# Editing a nanobody against SepF

The starting design is a 124-residue nanobody with no reliably modelled position on its target, cell division protein SepF from a Candidatus Aenigmatarchaeota archaeon. All structures and binding outcomes here come from structure prediction, not experiment.

Target: MGLLSDLFKGLKAEEDLMEVPEEGEERPRVNVRVEKLHDFVDVERISRLLKEGNIIFLKTAELQKKDLGEFQNSVQKLKRNCTQFGWDIVGLEEGYLILTPAFARIER

Starting nanobody: QVQLVESGGGLVQPGGSLRLSCAASGFTIEDYLMAWFRQAPGKEREGVSWLAPFTGFTTYVDSVKDRFTISRHNANNTVYLQMNMLKPEDTAIYYCAAVGTVRNPSKPSSYDYWGQGTQVTVSS

A model of the two together, with the target as the first chain:
Amino acid sequence: MGLLSDLFKGLKAEEDLMEVPEEGEERPRVNVRVEKLHDFVDVERISRLLKEGNIIFLKTAELQKKDLGEFQNSVQKLKRNCTQFGWDIVGLEEGYLILTPAFARIER
Amino acid sequence: QVQLVESGGGLVQPGGSLRLSCAASGFTIEDYLMAWFRQAPGKEREGVSWLAPFTGFTTYVDSVKDRFTISRHNANNTVYLQMNMLKPEDTAIYYCAAVGTVRNPSKPSSYDYWGQGTQVTVSS
Repeated sequence: MGLLSDLFKGLKAEEDLMEVPEEGEERPRVNVRVEKLHDFVDVERISRLLKEGNIIFLKTAELQKKDLGEFQNSVQKLKRNCTQFGWDIVGLEEGYLILTPAFARIER
Repeated sequence: QVQLVESGGGLVQPGGSLRLSCAASGFTIEDYLMAWFRQAPGKEREGVSWLAPFTGFTTYVDSVKDRFTISRHNANNTVYLQMNMLKPEDTAIYYCAAVGTVRNPSKPSSYDYWGQGTQVTVSS
């Protein structure tokens, strides 16, 4: 009881030095990022950005032209991640994808 | 069970047009790499056209580029191949194929699901 309370008070004191208890990002802003899918390894990077609450406009046309198989495998992995984490995904013309984090939905 | 059923083949004169359909069941075509292959008498089965998942990006072999158009209608889970300016060398059995994870999209052995094929004959 007291031991945990003391630890918590210590953490609070440090918080004052950081200007405003930015209860984290009180969600003042949602970032929309324009990203490019270069290869399969990028799927992890895009997924991390989505976990951080970013909306992603993802350019994929160059990968599709360079290596259709790697594009297929990347999109399958992105789709699985969307299902797992509650994200949304939709394709646009010119090889763009829009991906949204769990708090956002794509109105169709 | 997964099923692909092609239709729309037939006999046509050179310069004519046909539209092939591939009705899919058991999976959602938007999530898969969809492809048309063809096999002419005495030849190996070869890729013709590909439709990427989600984006709908299309790819064609050079011999059919600007004459064939692959498309899909997600609501009825059907892929199409519009074939215009048909030539005798387009005579073949046309197959619809689908795969989720693929190593080489040009190789028939990479595909998990196949239709039974529909005959296209271009007769002079």

Numbering runs sequentially along each chain rather than by an antibody scheme. Each mutant is compared with the parent, the best design so far.

## 1. T55R+P105A

What happens when CDR2 gains an arginine and CDR3 loses a proline, neither position having established contacts?

Prediction: The mutant underperforms in silico and is set aside. Its placement stays uncertain, so contacts offer no explanation.

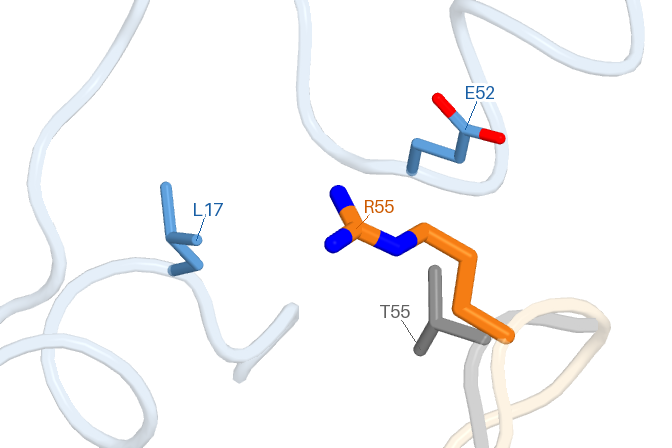
T55R near target L17 and E52, with the old binder overlaid on the new pose (old side chain gray, new orange, target residues blue). In every panel, a dashed line is a polar contact in that particular model; a bond that most other predictions lack is treated as absent in the text.

## 2. F57H

CDR2's F57 has no known partner. How does a smaller, more polar ring fare?

Prediction: Predicted affinity decreases, and F57 stays. There is still no dependable pose to show why.

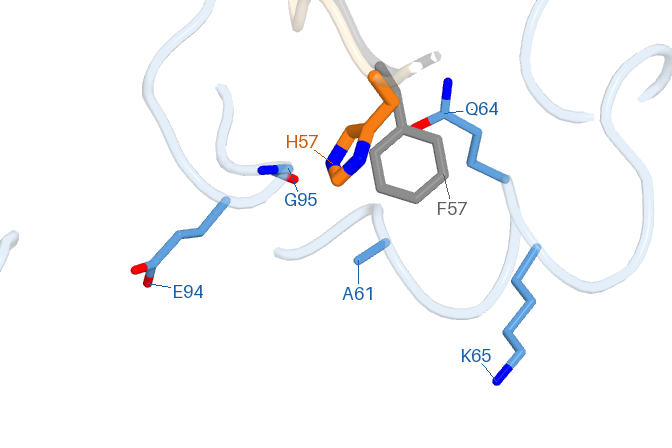
F57H with target A61, Q64, K65, E94 and G95.

## 3. L33S

What if CDR1's hydrophobic L33, also without assigned contacts, becomes a small, polar serine?

Prediction: This is a poorer predicted binder, so leucine remains. The complex is too uncertain to reveal a cause.

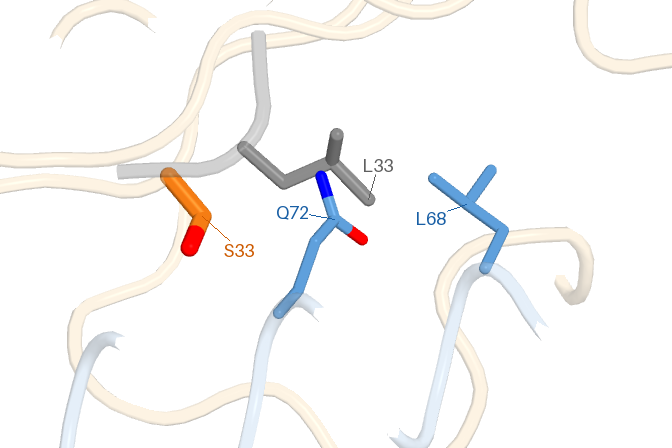
L33S beside target L68 and Q72.

## 4. T55Y

What does an aromatic ring do in place of the still unplaced T55?

Prediction: Predicted affinity increases greatly, and the mutant becomes the parent. A credible pose emerges, with Y55 against target G91. Glycine leaves the strand's backbone exposed, perhaps offering the ring a flat surface.

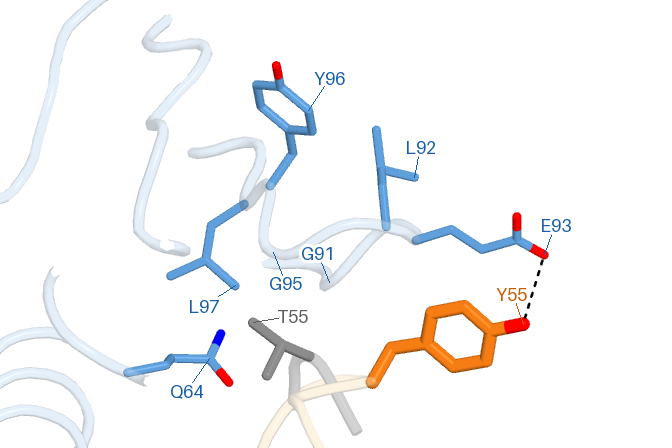
T55Y with target Q64, G91, L92 and L97.

## 5. F54L

CDR2's F54 rests on a hydrophobic patch of target V75, I89 and L97. How does leucine compare?

Prediction: The edit is predicted to boost binding and is kept. L54 touches the same residues, while binder D31 gains contact with target K79. The smaller, flexible side chain may fit the patch more comfortably.

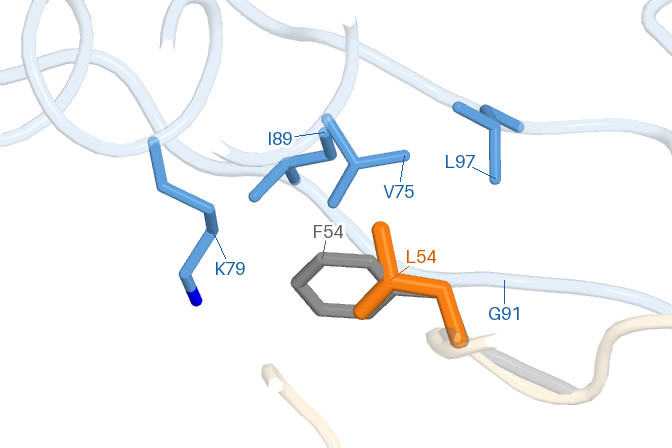
F54L among target V75, K79, I89 and L97.

## 6. P53S

CDR2's P53 lies against F71, Q72 and V75 on a target helix. What follows from swapping it for serine?

Prediction: The mutant outperforms its parent in silico and replaces it. S53 hydrogen-bonds to target Q72 through both side chain and backbone, while binder D31 and L33 lose their backbone bonds to that residue. Serine's hydroxyl probably suits the glutamine better than proline's nonpolar ring.

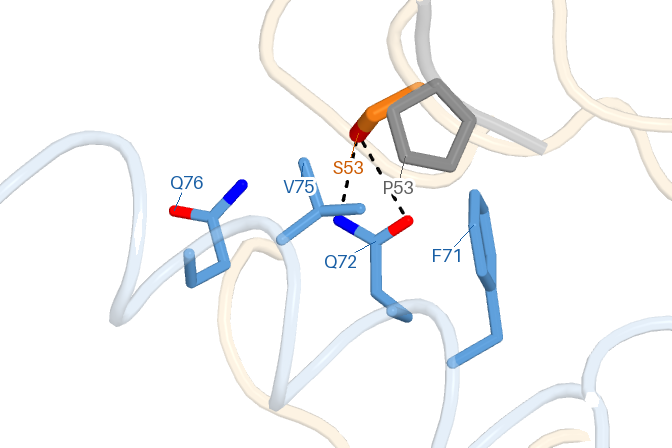
P53S beside target F71, Q72, V75 and Q76.

## 7. L33R+P105I

Binder L33 touches target L68 and Q72, and binder P105 touches L68 and G69. What do arginine and isoleucine do here?

Prediction: The predicted effect is strongly negative, and the parent stands. No reliable pose remains. A charge beside L68 or a less rigid CDR3 could be responsible, but the edits cannot be separated.

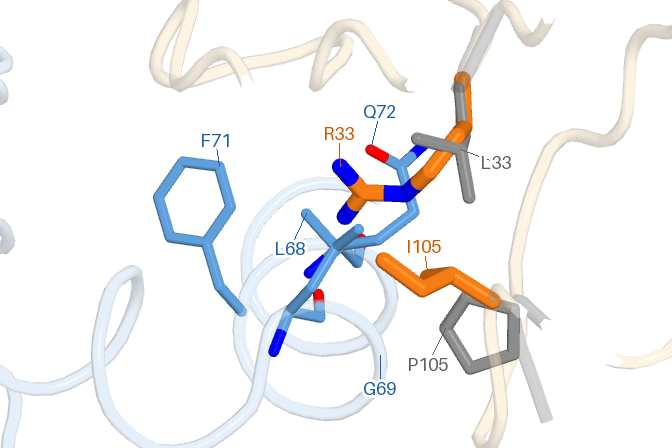
L33R+P105I overlaid on the parent's pose, near target L68, G69, F71 and Q72.

## 8. L33V+L54F

L33 meets target L68 and Q72, while L54 now contacts V75, K79, I89 and L97. What if the first shortens and the second reverts to phenylalanine?

Prediction: Predicted affinity decreases sharply, and both edits are dropped. The pose becomes uncertain. An earlier parent docked with F54, which casts suspicion on valine's shorter reach, though that parent also had P53 and neither edit is isolated here.

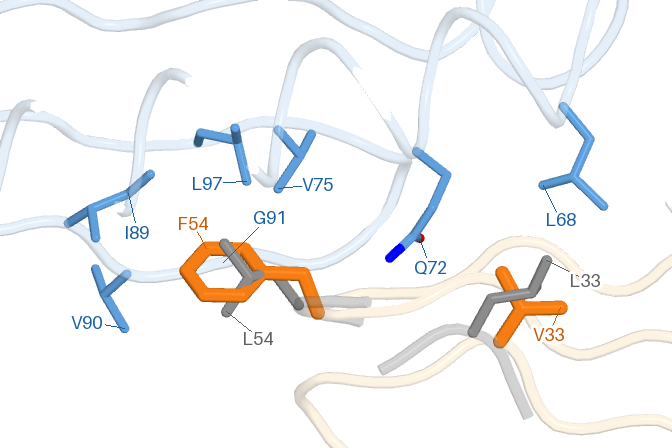
L33V+L54F with target L68, Q72, V75, I89 and L97.

## 9. L54Q

How does polar glutamine fare in L54's place against target V75, K79, I89 and L97?

Prediction: It is predicted to diminish binding, so L54 stays. Q54 only grazes K79. Binder Y55 shifts from target L92 toward V75 and I89, S53 loses its side-chain bond to Q72, and F57 leaves K65. Although D31 regains a backbone bond to Q72, an amide seems a poor match for the hydrophobic patch.

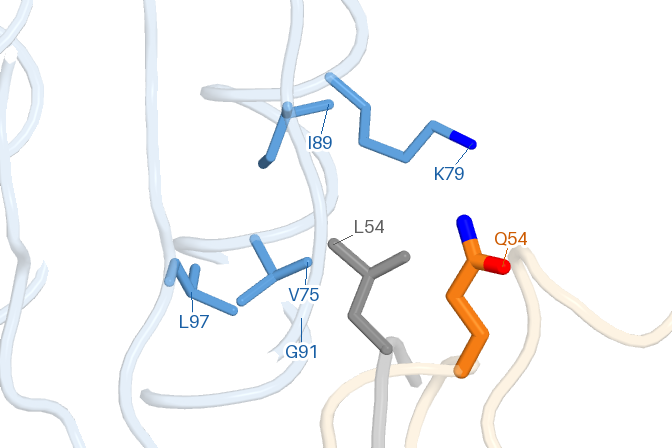
L54Q near target V75, K79, I89 and L97.

## 10. L54I

And what of leucine's isomer, facing the same V75, K79, I89 and L97?

Prediction: The mutant is a much poorer predicted binder and is discarded. I54 retains only V75, and binder D31 loses target K79. Isoleucine branches next to the backbone, which may keep it from reaching the strand residues. Hydrophobicity alone appears insufficient.

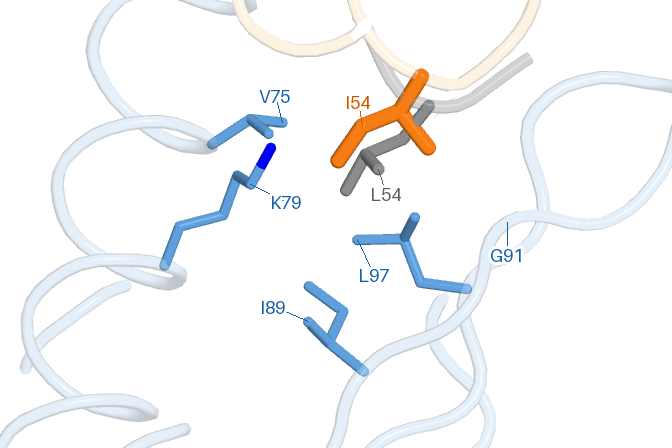
L54I near target V75, K79, I89 and L97.

## 11. Y55T+G100K

Y55 lies on target G91 and L92, and CDR3's G100 makes a backbone hydrogen bond to Q72. What comes of restoring threonine while adding lysine?

Prediction: Predicted affinity increases, and both edits carry forward. T55 hydrogen-bonds to target Q64 and contacts G95 and L97. K100 keeps the backbone bond and lies against Q76, which also gains a hydrogen bond from binder S53 and contact with T101. Binder F57 gives up E94, G95 and its backbone bond to Q64.

Fuller engagement of Q76 may explain the gain, but neither edit can be credited alone. Tyrosine, so helpful earlier, is dispensable in this setting.

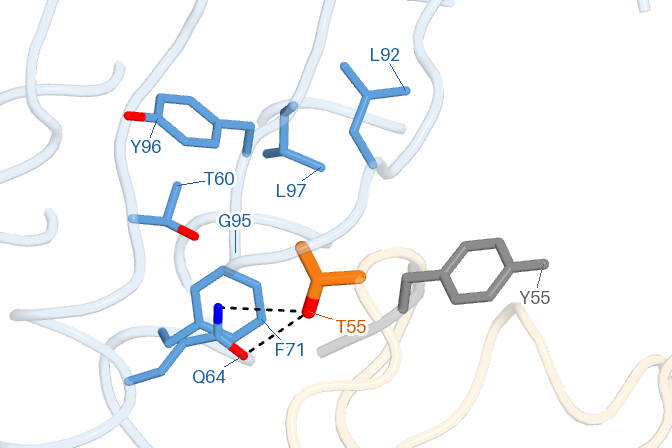
Y55T with target Q64, L92, G95 and L97.

## 12. S53L+P105S

S53 hydrogen-bonds to target Q72 and Q76, and P105 sits on L68 and G69. What if the polar site turns hydrophobic and the hydrophobic site polar?

Prediction: The mutant underperforms heavily in silico and is not kept. It has no trustworthy placement. Leucine lacks serine's hydroxyl and serine lacks proline's ring, so either edit could matter.

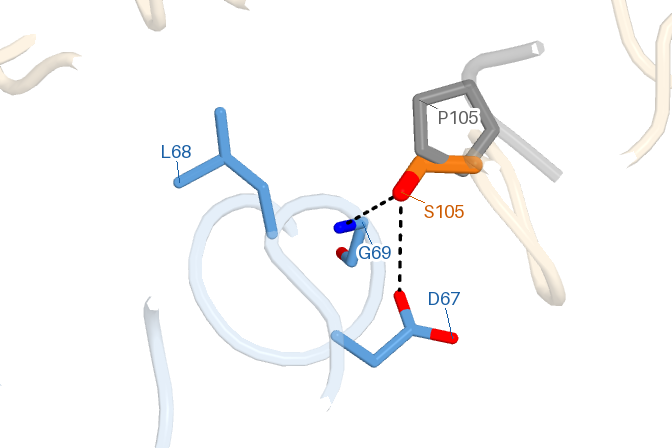
P105S near target D67, L68 and G69.

## 13. F57Y

F57 leans on target A61, Q64 and K65. What does an added hydroxyl do?

Prediction: The predicted effect is about neutral, and the parent is retained. Y57 keeps Q64 and K65, loses A61 and adds no hydrogen bond. The ring, common to both residues, probably does the work.

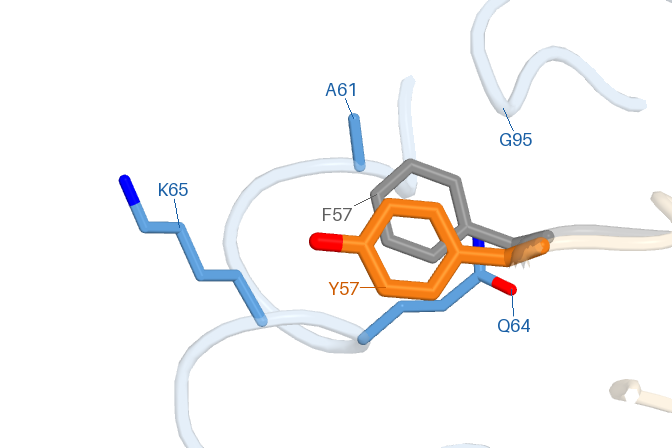
F57Y beside target A61, Q64, K65 and G95.

## 14. A52V

CDR2's A52 touches target F71. How does a larger hydrophobic side chain fare?

Prediction: Predicted affinity decreases steeply, so alanine stays. V52 still touches F71, but neighbouring S53 loses its hydrogen bonds to target Q72 and Q76. The extra bulk may push the loop off the helix.

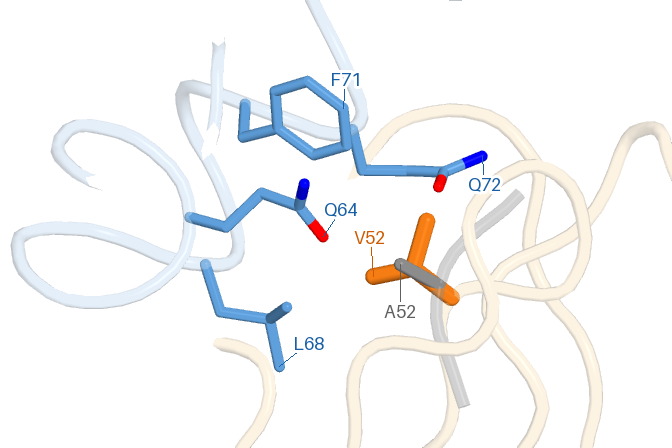
A52V with target Q64, L68, F71 and Q72.

## 15. T101H

CDR3's T101 contacts target N73 and Q76. What changes with histidine?

Prediction: The predicted effect is negative, and T101 remains. H101 keeps Q76 and hydrogen-bonds to R80, but leaves N73. Binder D31, L54 and T55 pick up contacts, yet S53 again loses its bonds to Q72 and Q76. Those bonds may be worth more than the additions.

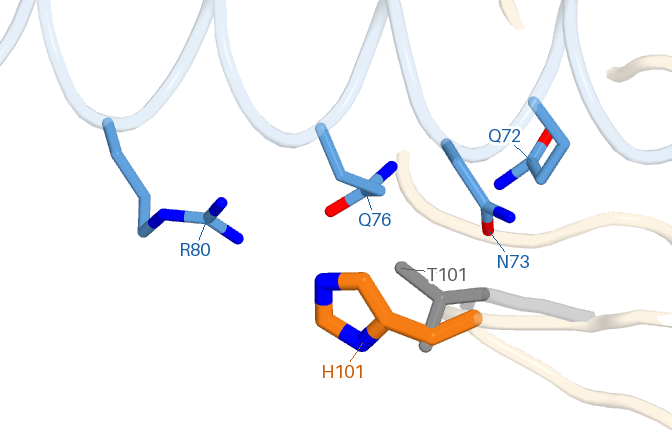
T101H near target Q72, N73, Q76 and R80.

## 16. A52Y

What if A52, against target F71, becomes aromatic itself?

Prediction: Tyrosine is predicted to diminish binding severely and is rejected. The model can no longer place the nanobody with confidence. Together with valine's result, this suggests there is little room beside F71.

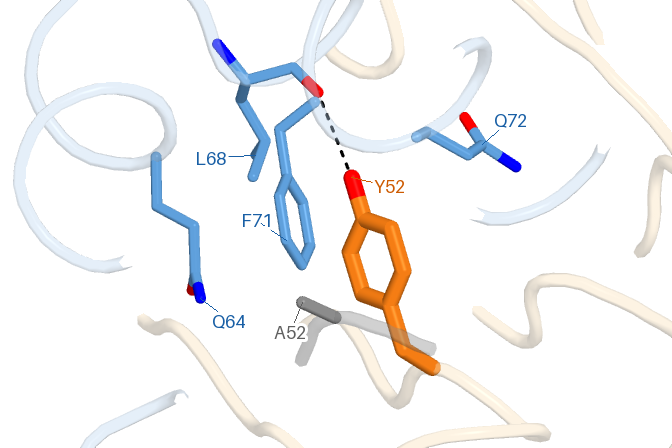
A52Y with target Q64, L68, F71 and Q72.

## The resulting design

Mutant 11 is the best overall, differing from the start by P53S+F54L+G100K. It is a far better predicted binder, with a confidently modelled interface.

Final nanobody: QVQLVESGGGLVQPGGSLRLSCAASGFTIEDYLMAWFRQAPGKEREGVSWLASLTGFTTYVDSVKDRFTISRHNANNTVYLQMNMLKPEDTAIYYCAAVKTVRNPSKPSSYDYWGQGTQVTVSS

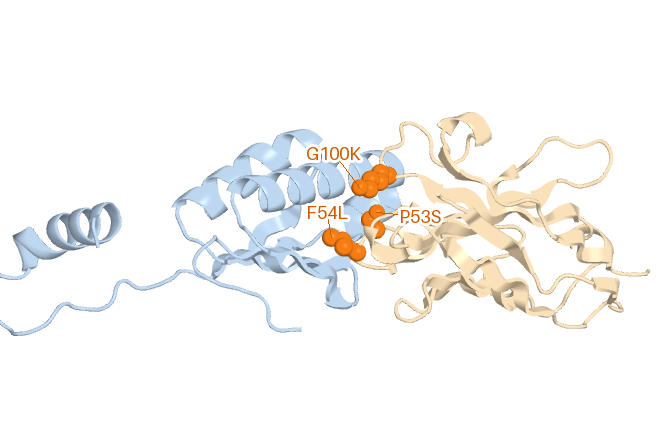
The final complex, with the target pale blue, the binder pale orange and side chains that differ from the start as orange spheres.

## What does SepF want from a binder?

The predictions favor a close fit along the target helix around L68 to K79 and the adjoining strands. CDR2 carries much of it: tiny A52 against target F71, a small hydrogen-bonding S53 at Q72 and Q76, and L54 on V75, I89 and L97. Polar T55 meets target Q64, while either phenylalanine or tyrosine serves at binder position 57 beside K65.

Around this core, the binder's nonpolar L33, W50 and P105 cover target L68, and acidic D31 forms a salt bridge with K79. CDR3's K100, T101 and V102 follow target Q72, N73 and Q76 with packing and backbone hydrogen bonds. These roles rest more on the modelled structure than on isolated edits.

The predictions disfavor bulk at binder position 52, glutamine or isoleucine at 54, and new contacts gained at the cost of S53's hydrogen bonds. Every mutant replacing L33 or P105 also fares worse, though mostly with a second edit present.